Mutating a nanobody against a 14-3-3 protein

The target was a 14-3-3 domain-containing protein from a bilaterian, possibly just one domain of it, and the binder was a 118-residue nanobody.

Target sequence: MDKAELIQKAKLAEQAERYDDMAASMKEVTEQGGELSNEERNLLSVAYKNVVGARRSAWRVISSIGQKTEGSDKKLAMVNEYREKVEGELRDICNDVLVELHM

Starting nanobody: EVQLVESGGGLVQPGGSLRLSCAASGYTFGLGIMGWYRQAPGKGREFVAAIAAGGRTNYADSVKGRFTISRDNSKNTVYLQMNSLRAEDTAVYYCAAITILDLDEKYWGQGTQVTVSS

The two are predicted to dock like this:
Amino acid sequence: MDKAELIQKAKLAEQAERYDDMAASMKEVTEQGGELSNEERNLLSVAYKNVVGARRSAWRVISSIGQKTEGSDKKLAMVNEYREKVEGELRDICNDVLVELHM
Amino acid sequence: EVQLVESGGGLVQPGGSLRLSCAASGYTFGLGIMGWYRQAPGKGREFVAAIAAGGRTNYADSVKGRFTISRDNSKNTVYLQMNSLRAEDTAVYYCAAITILDLDEKYWGQGTQVTVSS
Repeated sequence: MDKAELIQKAKLAEQAERYDDMAASMKEVTEQGGELSNEERNLLSVAYKNVVGARRSAWRVISSIGQKTEGSDKKLAMVNEYREKVEGELRDICNDVLVELHM
Repeated sequence: EVQLVESGGGLVQPGGSLRLSCAASGYTFGLGIMGWYRQAPGKGREFVAAIAAGGRTNYADSVKGRFTISRDNSKNTVYLQMNSLRAEDTAVYYCAAITILDLDEKYWGQGTQVTVSS
């Protein structure tokens, strides 16, 4: 996909508050190589901070539920499994792309 | 609480090499990005290099081709191989890390001195 089209998709996704879509578009921009412009870096930053923030919020809620879970090994096991799923998503999101934001 | 411990600094002649190491501990999920910054006397702290958990790297223009960052995820340790050192590379080198959980919070080591001098 053309880089200009990916940037436009990212901007539309931002306006729609669809940050997973925004991050996916900006990830493709980074995969085309070359240095990111200031605009591209900013779009990437906005996208990934929102995507990570949403997972962090979910993780905190799930962790709170787990701390309050009493008397049911099966419920606690489900809480732990779901927390681990969200942790996995956080790791995948943060894997490679975020090195571009260190500037 | 994230703790970063640097090693490998020292005195070296121009054209020489050094290898810095930084070991991380005390994090909840793991570290998304690890890297190096440096601060020369009388100057602000500047970016040198960073590496993501998946291995993608980024370098300051001033060090490209001379410095190589690498990472051992099993040890949560980042390395900076510095070759063809110049006087302008003289600085305190700081290890930095960003956790997967909070991308706005950077953690810093104590720093290790690198001096390039005849």

The site was largely helical. One part presented target K49, V52, R56 and W59, and the other ran from E87 to the end of the chain, mixing polar residues with hydrophobic ones such as L90, C94 and L98. The starting nanobody approached it with all three CDRs and some framework.

Every structure and outcome here came from computational prediction, with no laboratory measurement behind it. Numbering is sequential along each chain and follows no antibody scheme. Mutations are always in the binder, and each trial was built on the incumbent, the best design up to that point.

1. F29D was predicted to leave binding about as it was. In CDR1, the phenylalanine had lain against target W59, E87 and L90, whereas the aspartate found no lasting partner, and binder I100 also slipped off target C94. The ring was apparently dispensable despite its contacts. The starting design remained the incumbent.

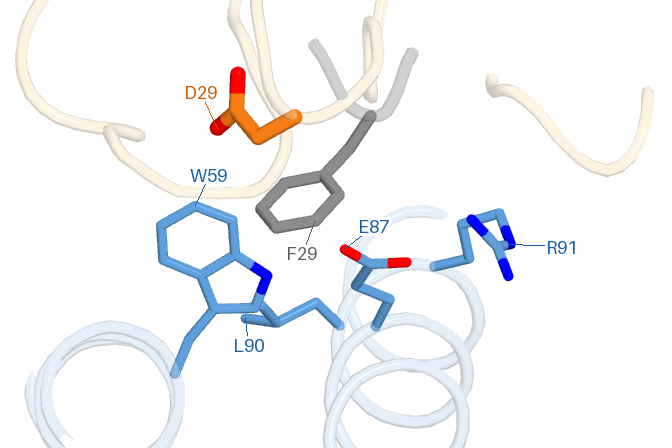
F29D beside target W59, E87, L90 and R91, with the old side chain gray, the new one orange and target residues blue. Only one of the repeated predictions is pictured each time, with dashes for its possible hydrogen bonds; a bond that most other predictions lack is treated as absent in the text.

2. N58G, compared with the incumbent, was predicted to roughly preserve affinity. This CDR2 asparagine had only grazed target V99 and M103. Glycine made no stable contact, and binder R56 lost its packing against target V99. These contacts seemed to matter little in this pose, and the mutation was not kept.

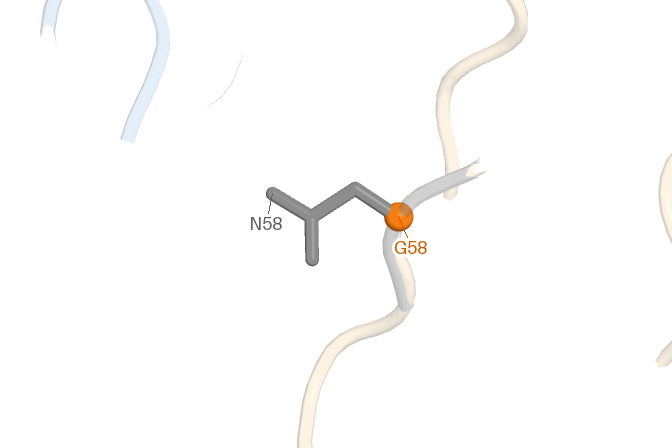
N58G, with the old binder laid onto the new pose and no target residue near enough to draw.

3. With G54H/G55A in place, the binder underperformed the incumbent in the prediction. In CDR2, the backbone of G54 had hydrogen-bonded to target N95, and G55 had brushed target D96. The mutant could not be placed reliably on the target. Glycine permits backbone angles that other residues resist, so replacing two may have strained the turn. Both mutations were dropped.

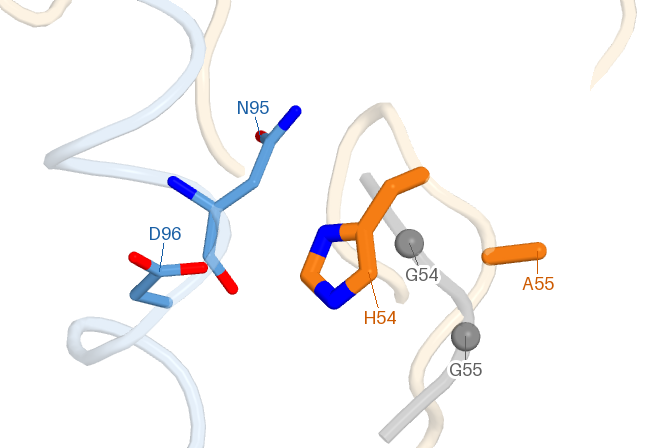
G54H/G55A near target N95 and D96.

4. A52P/G55P weakened predicted binding and was discarded. Binder A52 had rested against target D96, with G55 at the edge of the same residue, and the mutant had no dependable binding mode. Proline restricts the backbone and lacks an amide hydrogen, so two of them could have distorted CDR2. This pair and the previous one both removed G55, though neither isolated it.

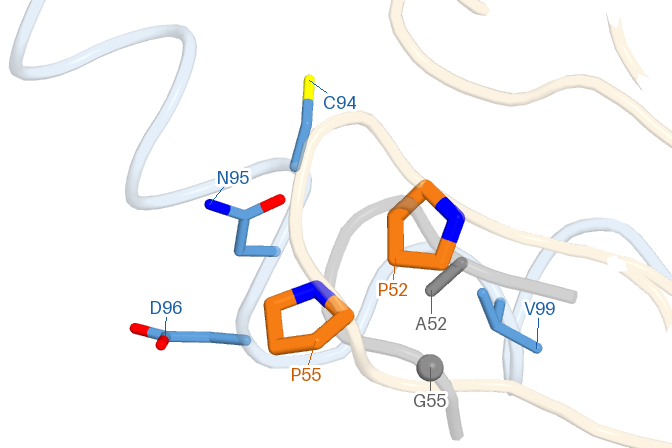
A52P/G55P near target C94, N95, D96 and V99.

5. F29L/R56Y was predicted to keep affinity near the incumbent's. Leucine 29 held none of the phenylalanine's contacts. Binder R56 had lain along target D96, V99 and E100, forming a salt bridge with E100. Tyrosine instead packed against target N95, L98 and V99, with a backbone hydrogen bond to N95. The pose shifted, bringing binder A53 onto target R91. Gains and losses may have cancelled, and the incumbent stayed.

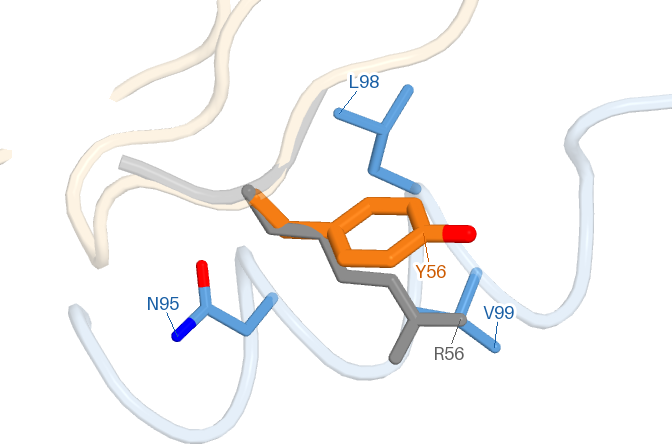
R56Y with target N95, L98 and V99, the old binder laid onto the new pose.

6. With F29D/G54L/R56K in place, the binder far outperformed the incumbent in the prediction and replaced it. D29 kept only target W59 of the phenylalanine's partners. L54 exchanged glycine's backbone hydrogen bond for packing against target R91 and D92. K56 gave up the E100 salt bridge, lay against target N95 and L98, and made a backbone hydrogen bond to N95. Binder I33, A53 and N58 gained target C94, R91 and V99 respectively, while I100 lost C94. Since F29D alone had been neutral, a better-seated CDR2 was a plausible explanation, but the three mutations could have acted together.

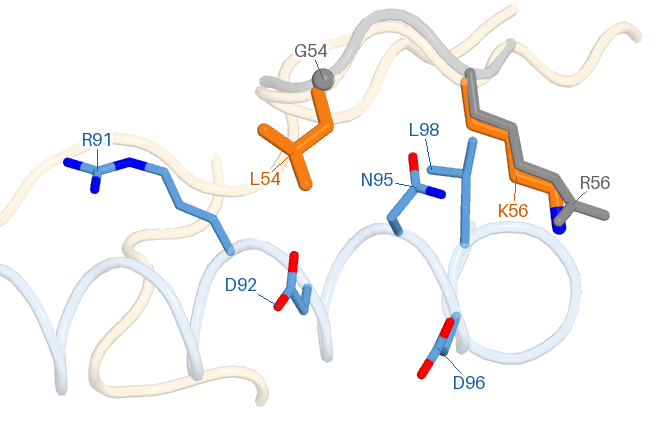
R56K and G54L with target R91, D92, N95, D96 and L98, the old binder laid onto the new pose.

7. G30L/M34T strengthened predicted binding, and both mutations were carried forward. Neither CDR1 position had held a steady contact. T34 still did not, but L30 reached target W59, whose broad indole ring suits an aliphatic partner. Binder D29 gained a backbone hydrogen bond to target R91, and I100 gained packing against R91 and C94. Covering the tryptophan probably helped, although T34 might have contributed indirectly.

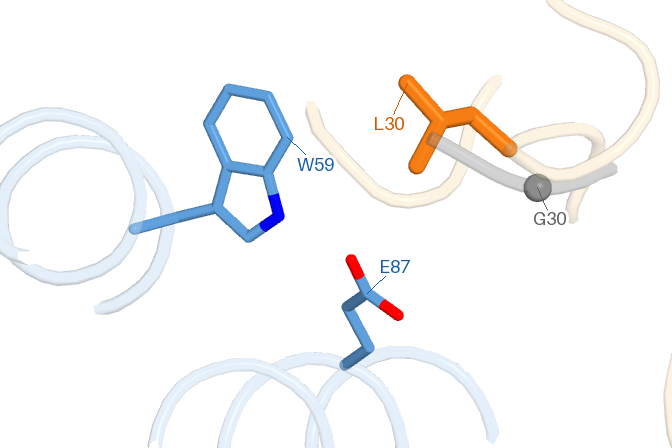
G30L near target W59 and E87.

8. G35F/K106E, compared with the incumbent, was predicted to enhance affinity, and this design took over. At the end of CDR1, phenylalanine reached target L101 where glycine had offered nothing. Position 106 in CDR3 had no persistent contact by then, as either lysine or glutamate, and binder D104 lost its packing against target K49. The added hydrophobic contact could explain the gain, but the charge reversal was not tested separately.

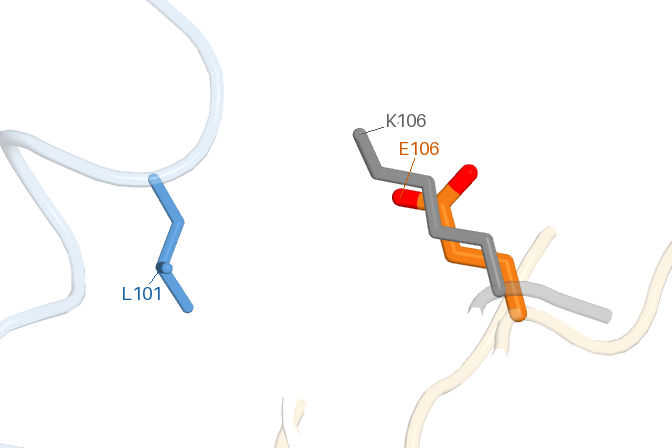
K106E near target L101.

9. With G32R/I100L in place, the modelled binder fell far short of the incumbent and was set aside. G32 in CDR1 had just skimmed target C94, while I100 in CDR3 had nestled among target E87, L90, R91 and C94. No trustworthy pose emerged for the mutant. Arginine may have crowded the interface, or leucine's different branching may have fitted it poorly.

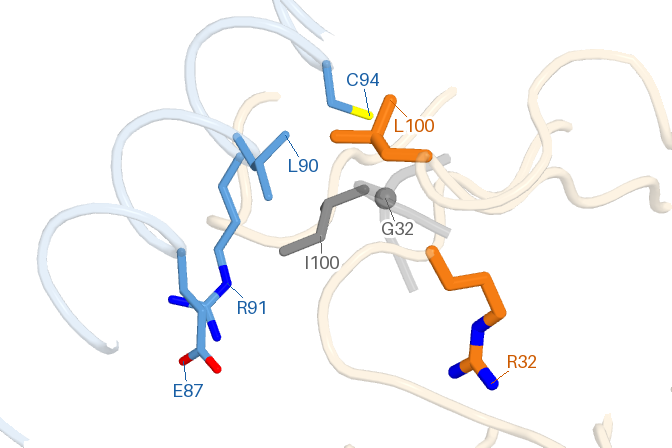
I100L and G32R with target E87, L90, R91 and C94.

10. K56Y/D102Q greatly weakened predicted binding and was rejected. Tyrosine retained the lysine's packing against target N95 and L98 and added V99, while CDR3 position 102 stayed at the fringe of target R56. Binder F35 moved from target L101 to M103, and binder F47 and N58 lost target H102 and V99 respectively. Removing a negative charge near an arginine may have hurt, as may the disturbed packing. Tyrosine 56 had been tolerated in trial 5, so it was not unsuitable in every setting.

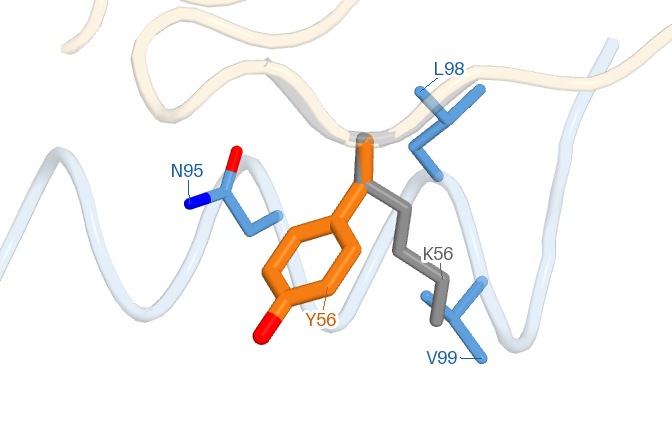
K56Y with target N95, L98 and V99.

11. A53Y/I100L was predicted to reduce affinity sharply, leaving the incumbent in place. Binder A53 had sat against target R91, which I100 also touched, and the mutant's position was too uncertain to assign contacts. Tyrosine might have been too bulky there. I100L had now appeared in two large losses, which cast suspicion on it without clearing either partner mutation.

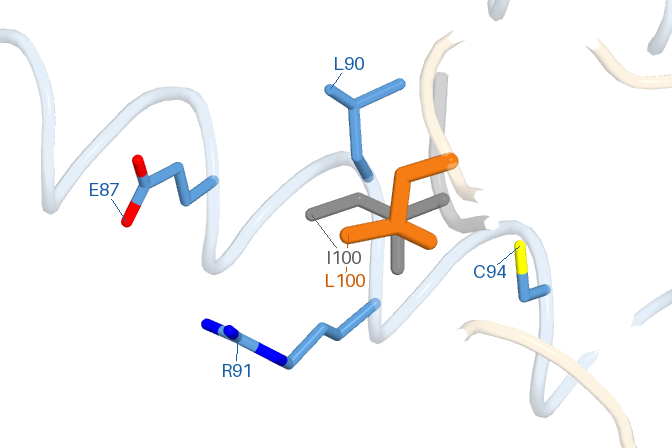
I100L with target E87, L90, R91 and C94.

12. With I33V/T57N/I100Y in place, the binder did far worse than the incumbent in the prediction and was dropped. I33 in CDR1 had covered target C94 and L98, T57 in CDR2 had lightly touched L98, and I100 had occupied the patch around L90. Again no reliable pose was found. Shortening one isoleucine and enlarging the other could have spoiled the fit on both sides of target C94.

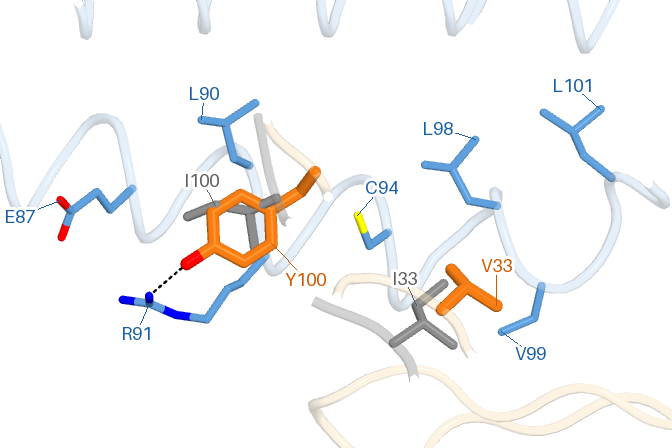
I100Y and I33V with target E87, L90, R91, C94, L98, V99 and L101.

13. I33M/L101Y weakened predicted binding severely and was not kept. Methionine held target C94 and L98 and added V99. In CDR3, tyrosine lay against target R56 and W59 as leucine had, but lost the backbone hydrogen bond to R56. Binder F47 and K56 gained contacts, whereas F35 left target L101 and N58 left L98. The larger side chains may have compromised the fit even while adding contacts.

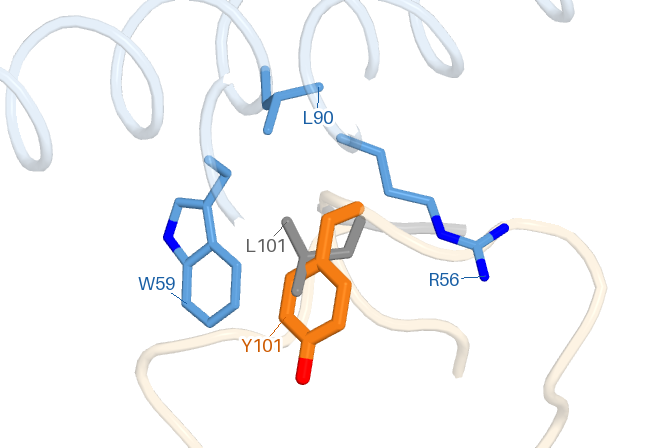
L101Y with target R56, W59 and L90.

14. I100E/L101I, compared with the incumbent, was predicted to reduce affinity greatly and was discarded. Glutamate formed a salt bridge with target R91 and still touched C94, but abandoned E87 and L90. Isoleucine 101 kept target W59 and lost both packing and the hydrogen bond to R56. The pose shifted, and binder D29, F35 and A52 lost contacts while I33 and K56 gained some. The new salt bridge apparently could not compensate for the disrupted CDR3 packing.

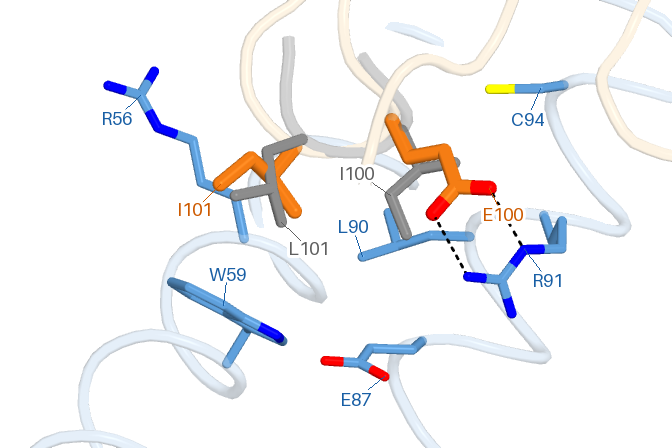
I100E/L101I with target R56, W59, E87, L90, R91 and C94.

15. With E106W in place, the binder outperformed the incumbent in the prediction and succeeded it. Glutamate had made no steady contact, and tryptophan only grazed target L101. A hydrophobic ring is a reasonable neighbor for leucine, but so light a touch did not fully explain the gain.

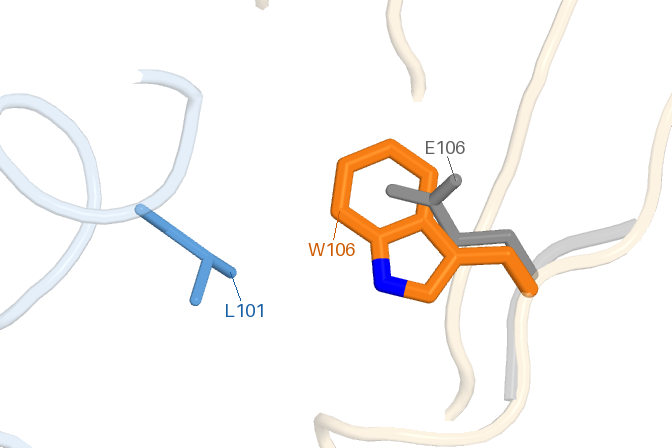
E106W near target L101.

16. T57M left predicted binding essentially unchanged and was not adopted. Methionine, like threonine, made only glancing contact with target L98, so its extra length seemed to buy nothing.

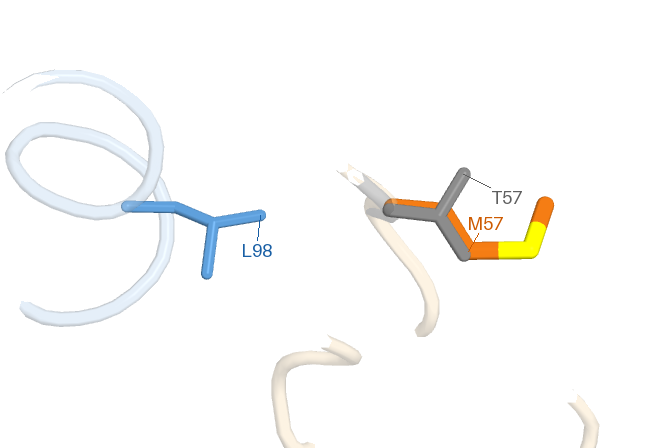
T57M near target L98.

17. L54N/L101F was predicted to reduce affinity, and the incumbent stood. Leucine 54 had packed against target R91, D92 and N95. Asparagine kept R91 and hydrogen-bonded to D92, but lost N95. Phenylalanine 101 preserved the contacts with target R56 and W59, including the backbone hydrogen bond, and added L90, yet binder L30 came off W59. The ring may have displaced L30, or the polar exchange at 54 may have been unfavorable.

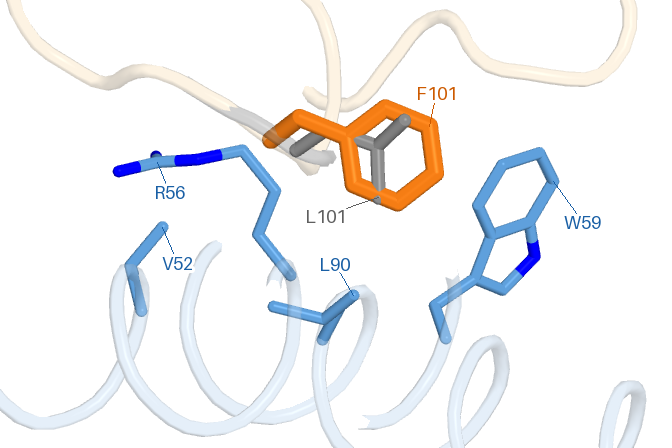
L101F with target V52, R56, W59 and L90.

The best design overall came from trial 15 and carried F29D/G30L/M34T/G35F/G54L/R56K/K106W relative to the start. Its predicted binding was far better than the starting design's, and its interface was modelled with confidence.

Final nanobody: EVQLVESGGGLVQPGGSLRLSCAASGYTDLLGITFWYRQAPGKGREFVAAIAALGKTNYADSVKGRFTISRDNSKNTVYLQMNSLRAEDTAVYYCAAITILDLDEWYWGQGTQVTVSS

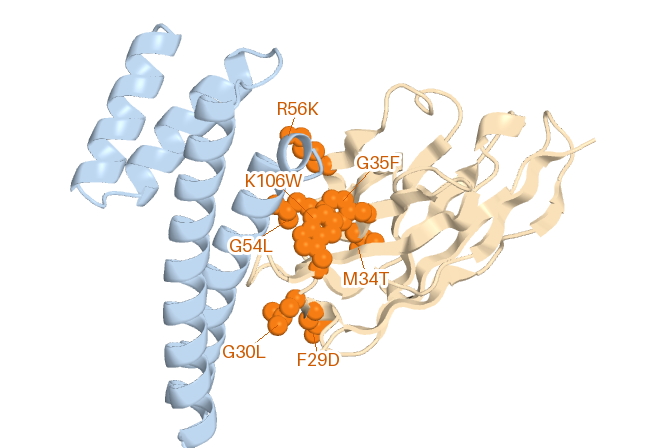
The whole final complex, with the target pale blue, the binder pale orange and side chains that differ from the start shown as orange spheres.

For this target, the predictions favored aliphatic side chains fitted closely to the helices. Binder I100 covered target E87, L90, R91 and C94, I33 covered C94 and L98, and L30 and L101 shared target W59. Every trial replacing binder I33, I100 or L101 lost ground, although each involved another mutation too. In CDR2, the favored arrangement had small alanines at 52 and 53, glycine at 55, leucine at 54 against target R91, D92 and N95, and lysine at 56 along N95 and L98.

Polar contacts framed this packing: backbone hydrogen bonds from binder D29 and L101 to target R91 and R56, hydrogen bonds from binder K56 and N58 to target N95 and H102, and a salt bridge from binder D104 to target K49, next to L103 on target V52. The predictions also favored tryptophan at binder 106 and, less separably, phenylalanine at 35, though neither was a firm contact in the final model. They argued against prolines in CDR2, extra bulk at binder 32, 53, 100 or 101, and trading hydrophobic packing for a single new salt bridge or hydrogen bond.